Interviewer: A lysine near the end of a helix stands out at this site, offering both a positive charge and a long hydrocarbon stem. It belongs to our target, a HEPN domain-containing protein from Lachnospiraceae, and the binder is a nanobody.

The target: MQRIDPERKNHIQEGFILVQPTLLAIAKADLITAERLVDSDNKYIKHQAAYMTQQSIEKTLKYLIDLKTGSQPWGHDLEKLIRLAKSSGILIPETIDKHKTLYSSWEAVTRYYPQAIIRRDMIQKAITATKDWHYRLKNEGIK

The starting design: DVQLQASGGGSVQAGGSLRLSCVASQNLSDSTIVGWYRQVPGSQRERVALILSRRIDYAGSVEGRFTISRDNAKNSIYLQMNNLKPEDSAVYYCRALDNGNYWGQGTQVTVSS

Here is the predicted structure of the unmutated complex.
């Protein structure tokens, strides 16, 4: 996601600008999407809210690890990403660390668990923790 | 497209000093995260120092010995490295990070016993 577009010259010459957003910028957008969906009465839309929350956490982790190491890790497994983040000296919010297995599972919810009930309050708890995390990062100058 | 040109590497004896420089081809915003990373062949790249908007972060192994700075008038990022140790030997890369992700080509630092 953070790769520099080698065709930057071309997009300027074509009269429009293609700006590659940071992973954190995308993670913030994913979280806003989750917030807009979480109060739906439709369980499949709530599945999308959970999925977008997991995506937000994943991208946040990958961005912070990249800042520490200069390399963006792969994969969707939040437990693995959290272990890597901790070994790099990154502080993980308590709520996210405590529920990392649950939040990690939301990546595949539509595919494997179309009939699952994901409680609104569990999604909202994750959204709130992630939003607070993004706010703290902003105050530290991480954008 | 921002290009970063790193320089100032070389060979020194342990206890010596070096100053690395990195010149950007365009002005960098005050809010752009800038910094230095280093890599020993076969190892993962690691952060040495970052200038964030309200703070400077150093790797624990270099704190007190290295000083990062920037000079926006010269589009330059610097790393003053004092009391160098053999374990500081690496290729040093400067980086600028905002909406884009820009890397310098690297400069070799070699510290002998």
């Amino acid at each position: 996601m953070q790769r520099i577009d080698p065709e930057r010259k071309n997009h300027i010459q074509e009269g429009f600008i293609l700006v590659q957003p940071t992973l954190l910028a995308i993670a913030k957008a994913d979280l806003i999407t989750a917030e807009r969906l979480v109060d739906s009465d439709n369980k499949y839309i709530k599945h999308q809210a959970a999925y977008m929350t997991q995506q937000s956490i994943e991208k946040t982790l990958k961005y912070l690890i990249d800042l520490k190491t200069g390399s963006q890790p792969w994969g969707h497994d939040l437990e693995k990403l959290i272990r890597l983040a901790k070994s790099s000296g990154i502080l993980i919010p308590e709520t996210i660390d405590k529920h990392k297995t649950l939040y990690s599972s939301w990546e595949a919810v539509t595919r494997y668990y179309p009939q699952a009930i994901i409680r609104r309050d569990m999604i909202q708890k994750a959204i709130t923790a992630t939003k607070d995390w993004h706010y703290r990062l902003k105050n530290e100058g991480i954008k | 497209d921002v290009q970063l040109q790193a320089s100032g590497g070389g060979s020194v004896q342990a206890g010596g000093s070096l100053r690395l420089s990195c010149v950007a081809s365009q002005n960098l915003s005050d809010s752009t995260i800038v910094g230095w990373y280093r890599q020993v062949p076969g190892s993962q790249r690691e952060r040495v120092a970052l200038i964030l908007s309200r703070r400077i972060d150093y790797a624990g192994s270099v704190e007190g010995r290295f000083t990062i700075s920037r000079d926006n008038a010269k589009n330059s990022i610097y790393l003053q490295m004092n009391n160098l140790k053999p374990e500081d030997s690496a290729v040093y890369y400067c980086r600028a990070l905002d909406n884009g992700n820009y890397w310098g080509q690297g400069t070799q630092v070699t510290v002998s016993s």

Designer: That lysine is the target's K68, with both chains numbered sequentially. Beside it lie D66 and L67, and the site also includes the target's V19 to T22 stretch and its tail, E140 to K143. All structures and outcomes here are computed, and no binding has been measured. Each trial swaps binder residues in the reference, the best design so far.

Interviewer: The first trial is L50I, L52F and Y102Q. L50 grazes the target's L67, L52 rests on its I142, and Y102 has no stable partner. Is the hold reduced?

Designer: Yes, the predicted hold is reduced. No dependable binding arrangement emerges, so contacts cannot tell us why.

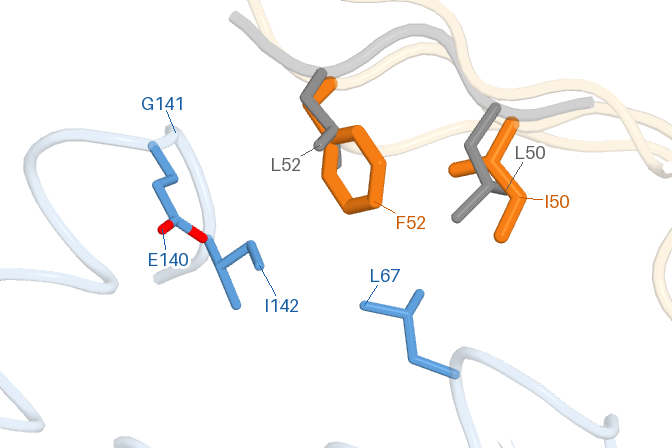
L52F and L50I near the target's L67 and I142, with old side chains gray, new ones orange and target residues blue. The close-ups each come from a single predicted structure, whose polar contacts are dashed; the text goes by what most predictions agree on, which may be fewer bonds.

Interviewer: Next come I33V and Y102N. I33, in CDR1, lightly brushes the target's Y63, G141 and I142, while Y102 is unpartnered. Do they strengthen or weaken the complex?

Designer: They weaken the modelled complex greatly. Its geometry is uncertain, and neither swap can be singled out.

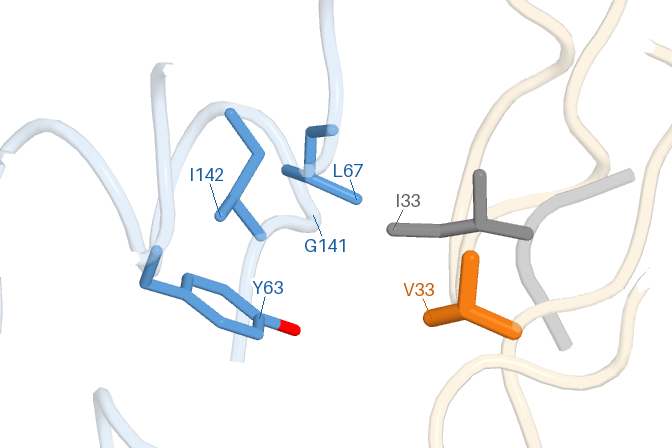
I33V near the target's Y63, L67 and I142.

Interviewer: In CDR2, L52 leans on the target's I142 and S53 skims its G141. Verdict on L52Y with S53G?

Designer: Highly beneficial in the prediction, and this becomes the reference. Y52 lies against the target's G141 and I142 and hydrogen-bonds to K68, while G53 makes only glancing contact. The binder's D57 gains a salt bridge to K68, and its R47 loses a close like-charge encounter with that lysine. Better partners for K68 probably help, though the swaps share the credit.

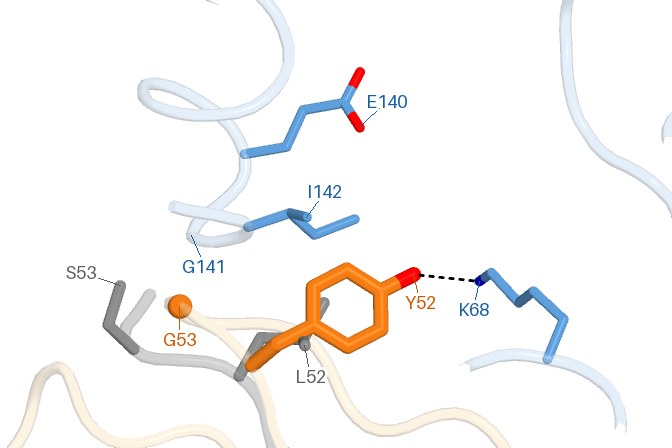
L52Y and S53G near the target's K68, G141 and I142.

Interviewer: Now L50I, Y52F and L97F. L50 rests on the target's L67, Y52 links K68 to the tail, and L97 meets Y63. Does affinity improve?

Designer: No, predicted affinity drops. I50 keeps the target's L67 and F97 touches both Y63 and L67, but F52 retains only I142. Phenylalanine lacks the hydroxyl that bonded to K68, a plausible cost.

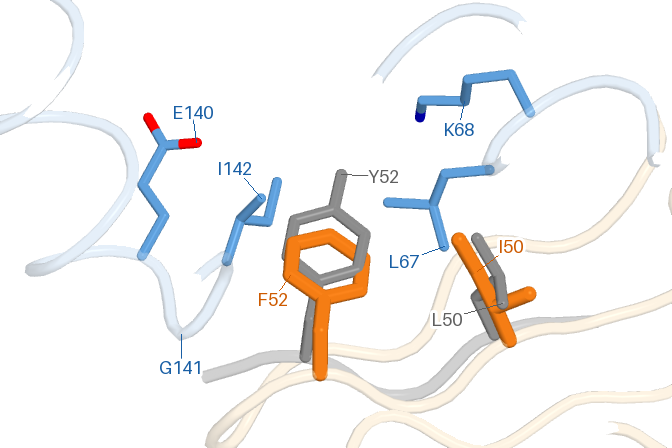
Y52F and L50I near the target's L67, K68 and I142.

Interviewer: Consider S31T, I33L and G100E. S31 hydrogen-bonds to the target's K143, I33 brushes L67 and the tail, and G100 skims Q20 to T22. Is binding raised, lowered or preserved?

Designer: Predicted binding is roughly preserved, and the reference stays. T31 keeps the bond, L33 settles against the target's L67 and I142, and E100 reaches V19. The added contacts bring no clear net benefit.

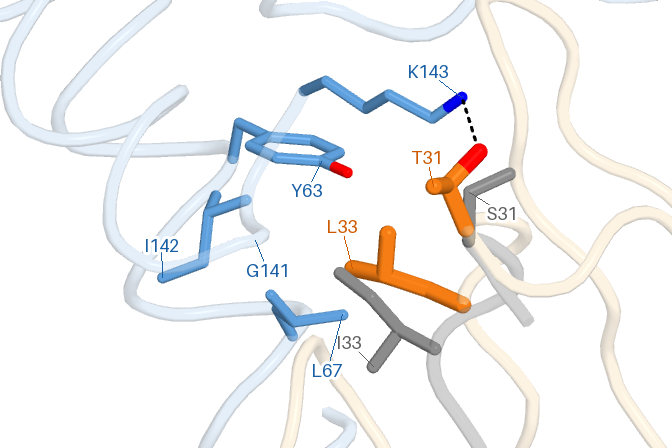
I33L and S31T near the target's L67, I142 and K143.

Interviewer: Take G53M, R95H and N101H. R95 forms a salt bridge and a hydrogen bond with the target's D66. G53 grazes the tail, and N101 grazes Q20, T22 and D66. Is this a worse binder than the reference?

Designer: Yes, it is predicted to bind much worse, with no reliable placement. Histidine is shorter than arginine and mostly neutral, so it may forfeit the salt bridge.

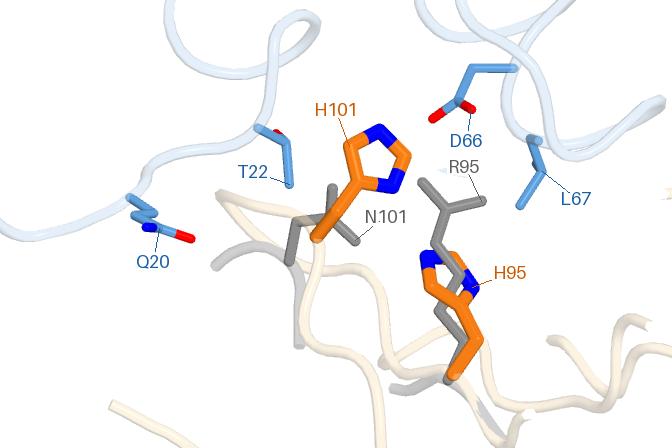
N101H and R95H, overlaid on the reference pose, near the target's Q20, T22 and D66.

Interviewer: Then G53K, R95M and G100S. R95 pairs with the target's D66, and both glycines make only faint contact. Is the hold reduced?

Designer: Yes, the expected hold falls sharply, and the pose is again unresolved. Methionine cannot make the salt bridge. But both trials that replace R95 also enlarge G53, so crowding could equally be responsible.

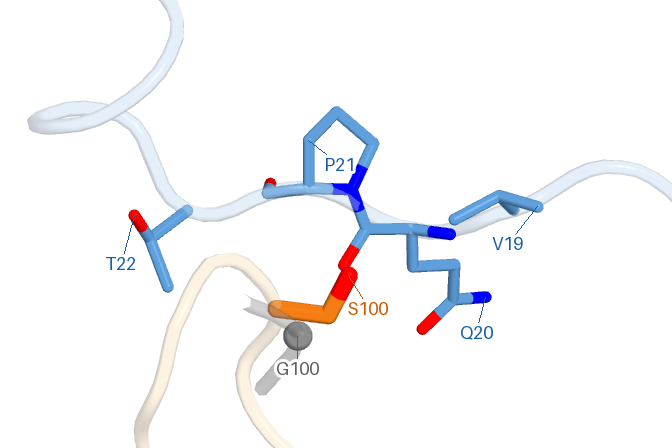
G100S, overlaid on the reference pose, near the target's V19 to T22.

Interviewer: What about Y52I, D57G and L97E? Y52 and D57 both engage the target's K68, and L97 sits against Y63. Stronger complex or weaker?

Designer: Far weaker, as computed, with no trustworthy pose. Stripping the hydroxyl and acid that serve K68 seems costly, as might putting a charge beside an aromatic ring.

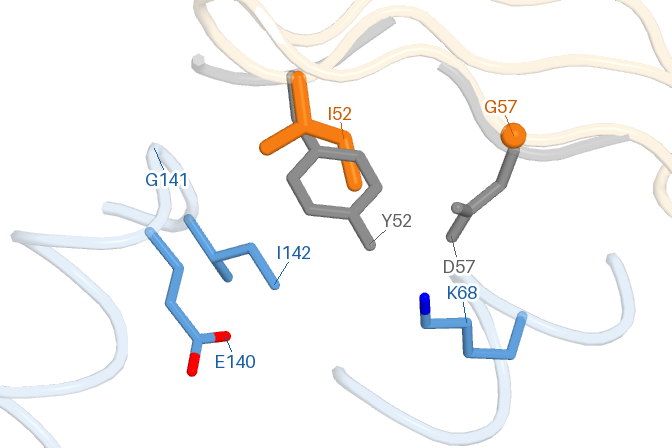
Y52I and D57G, overlaid on the reference pose, near the target's K68 and I142.

Interviewer: I33 brushes the target's Y63, L67 and tail, and L50 rests on L67. Verdict on I33F with L50E?

Designer: Severely detrimental in the prediction, which settles on no clear arrangement. A ring may be too bulky at 33, and an acid would be a poor neighbour for the target's greasy L67.

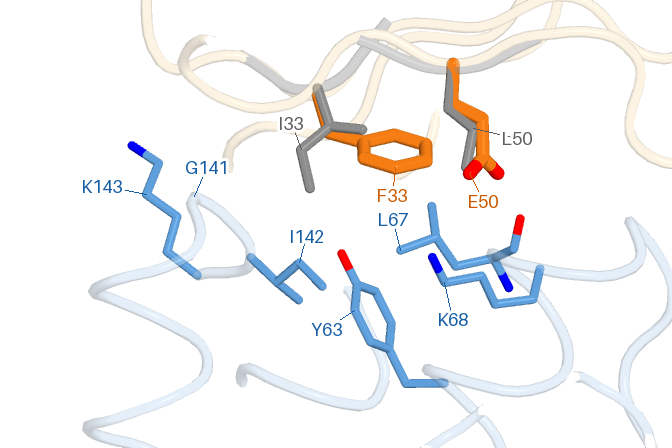
I33F and L50E, overlaid on the reference pose, near the target's Y63, L67 and I142.

Interviewer: Next, Y52K and D98E. Y52 bonds to the target's K68 and covers G141 and I142, while D98 just reaches T22 and K143. Does affinity improve?

Designer: No, modelled affinity drops. The binder shifts, K52 keeps only the target's I142, and E98 finds no lasting partner. The D57 salt bridge to K68 disappears too, perhaps because another positive charge is unwelcome there.

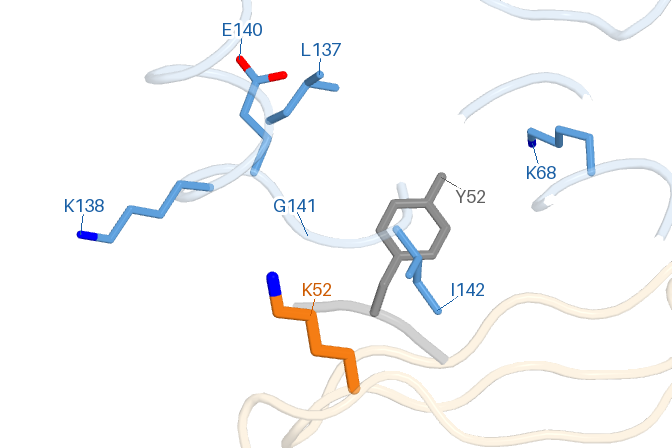
Y52K near the target's K68, G141 and I142.

Interviewer: Consider G100L and N101D in CDR3. Both old residues skim the target's Q20 and T22, with G100 also near P21 and N101 near D66. Is binding raised, lowered or preserved?

Designer: Predicted binding is raised, making this the reference. L100 nestles against the target's V19 and P21, and D101 forms a backbone-to-backbone hydrogen bond with Q20. Covering that nonpolar patch and anchoring the loop probably outweigh placing D101 near the like-charged D66.

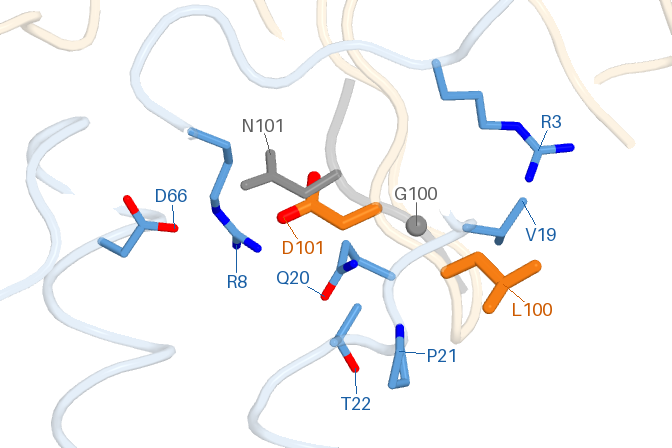
N101D and G100L near the target's V19, Q20, P21 and D66.

Interviewer: Now I33H, Y52L and D57E. I33 contacts the target's L67, Y52 meets K68 and I142, and D57 pairs with K68. Is this a worse binder than the reference?

Designer: Yes, much worse in the model. H33 trades the target's L67 for hydrogen bonds to the tail's backbone, L52 keeps I142 but loses K68, and E57 preserves the salt bridge. The binder's S31 also releases K143. I suspect the changes at 33 and 52.

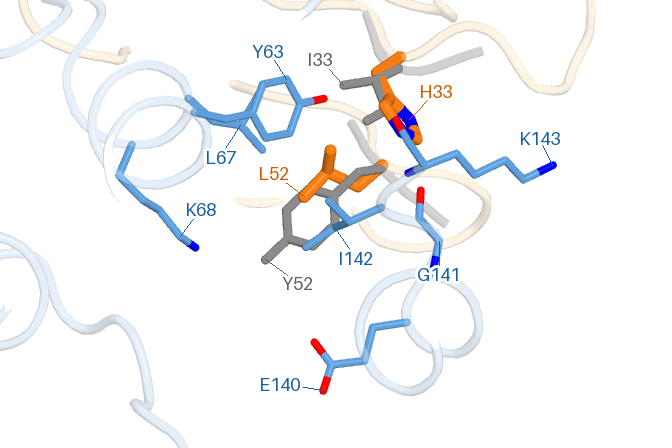
I33H and Y52L near the target's L67, K68, G141 and K143.

Interviewer: Take L50M, G53S and L97I. L50 rests on the target's L67, G53 skims the tail, and L97 fits against T22, Y63 and L67. Is the hold reduced?

Designer: Yes, the predicted hold is greatly reduced. All the new side chains merely graze the target, and the binder's R47 again lies close to K68's like charge. Shape seems to matter here, since these nonpolar replacements lose the leucines' snug fit.

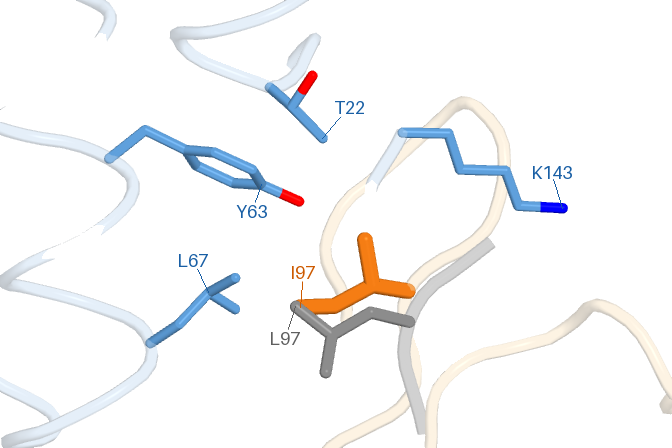
L97I near the target's T22, Y63 and L67.

Interviewer: L97 lies against the target's T22, Y63 and L67, and L100 covers V19 and P21. Do L97D and L100G strengthen or weaken the complex?

Designer: They weaken the computed complex. D97 hydrogen-bonds to the target's Y63 but gives up T22 and L67, and G100 leaves the patch uncovered. The new bond apparently cannot repay the lost packing.

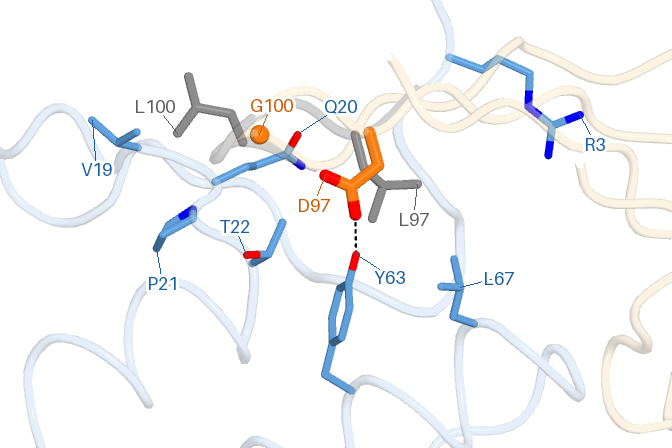
L97D and L100G near the target's V19, P21, Y63 and L67.

Interviewer: G53 skims the target's tail, N99 bonds to T22 through the backbone, and L100 covers V19 and P21. Verdict on G53D, N99T and L100N?

Designer: Detrimental, by prediction. D53 presses on the target's G141, T99 keeps the backbone bond, and N100 touches V19 but loses P21. A polar amide probably suits that patch less than leucine does.

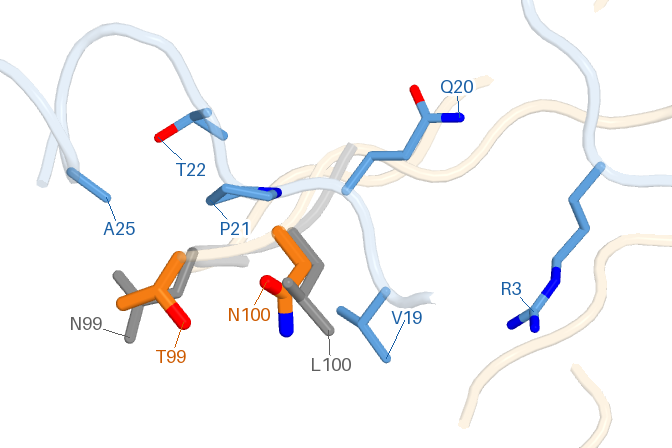
L100N and N99T near the target's V19, P21 and T22.

Interviewer: Then D30S, D57E and N99G. D30 has no stable partner, D57 pairs with the target's K68, and N99 has its backbone bond to T22. Does affinity improve?

Designer: Yes, predicted affinity improves, and this is the new reference. S30 remains unpartnered and G99 keeps the bond. The longer E57 both pairs with the target's K68 and lies against it. That may help, though D57E is not isolated and also appeared in a much poorer design.

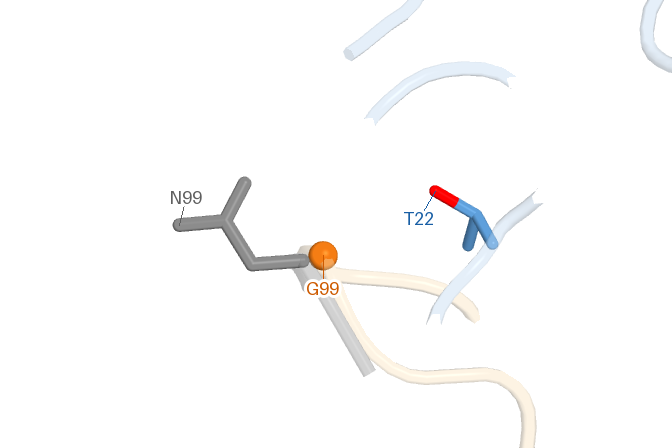
N99G near the target's T22.

Interviewer: Consider Y52L, L100G and D101N. Y52 engages the target's K68 and I142, L100 covers V19 and P21, and D101 bonds to Q20. Is binding raised, lowered or preserved?

Designer: Expected binding is lowered steeply. The binder moves, L52 and G100 make only fleeting contact, and N101 has no steady partner. Loosening CDR2 and CDR3 together is the likely cause.

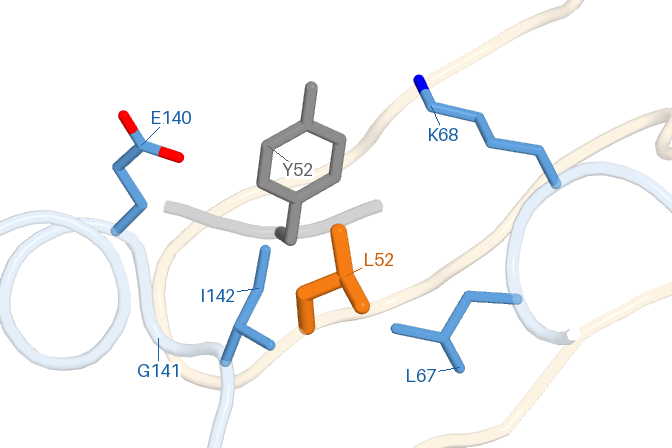
Y52L near the target's L67, K68 and I142.

Interviewer: Take E57R and D101F. E57 pairs with the target's K68, and D101 bonds to Q20 close to D66. Is this a worse binder than the reference?

Designer: Yes, it is predicted to bind far worse, without a credible pose. Arginine would repel the target's K68, and the new ring may crowd the loop.

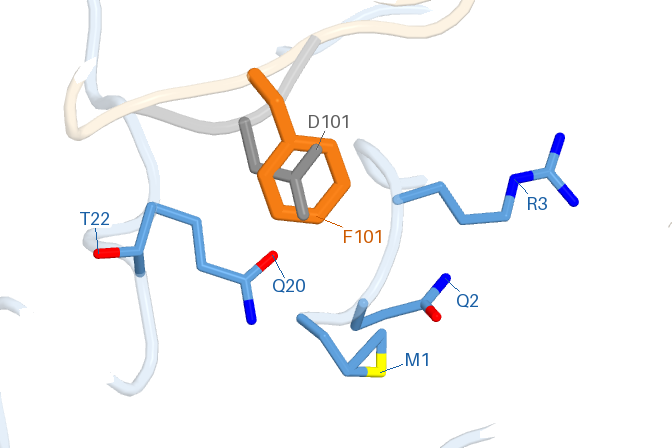
D101F, overlaid on the reference pose, near the target's R3, Q20 and T22.

Interviewer: Which design is best overall?

Designer: The one carrying L52Y, S53G, G100L, N101D, D30S, D57E and N99G. It is predicted to bind far better than the start, with a confidently modelled interface.

Its sequence: DVQLQASGGGSVQAGGSLRLSCVASQNLSSSTIVGWYRQVPGSQRERVALIYGRRIEYAGSVEGRFTISRDNAKNSIYLQMNNLKPEDSAVYYCRALDGLDYWGQGTQVTVSS

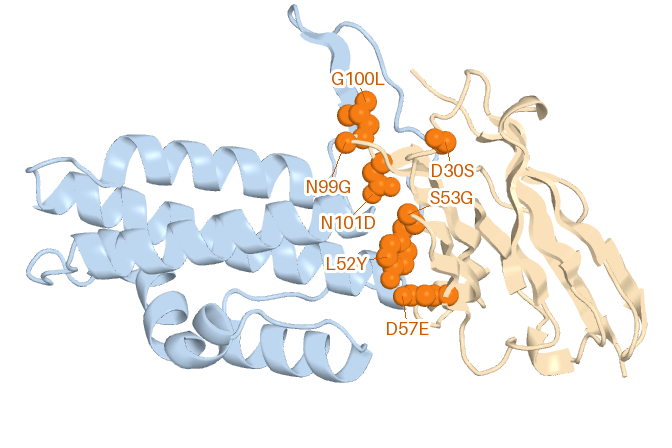
The whole final complex, with the target pale blue, the binder pale orange and side chains that differ from the start as orange spheres.

Interviewer: So what does this target want?

Designer: The predictions favor meeting the target's K68 with tyrosine at binder position 52, whose ring also covers I142, and an acid at 57. They favor glycine at 53 and arginine at 95, opposite the target's D66. Nonpolar side chains of the right shape suit the target's Y63, L67, V19 and P21: leucines at binder positions 50, 97 and 100, and isoleucine or leucine at 33. The binder's G99 and D101 anchor CDR3 through the backbone, S31 and D98 engage the target's K143, and framework residues Y37, R45 and R47 hold the target's L67 to S71 stretch.

They disfavor positive charge at binder positions 52 and 57, rings at 33, bulk at 53 and acids in place of L50 or L97. Since the swaps always come in groups, each preference remains an inference.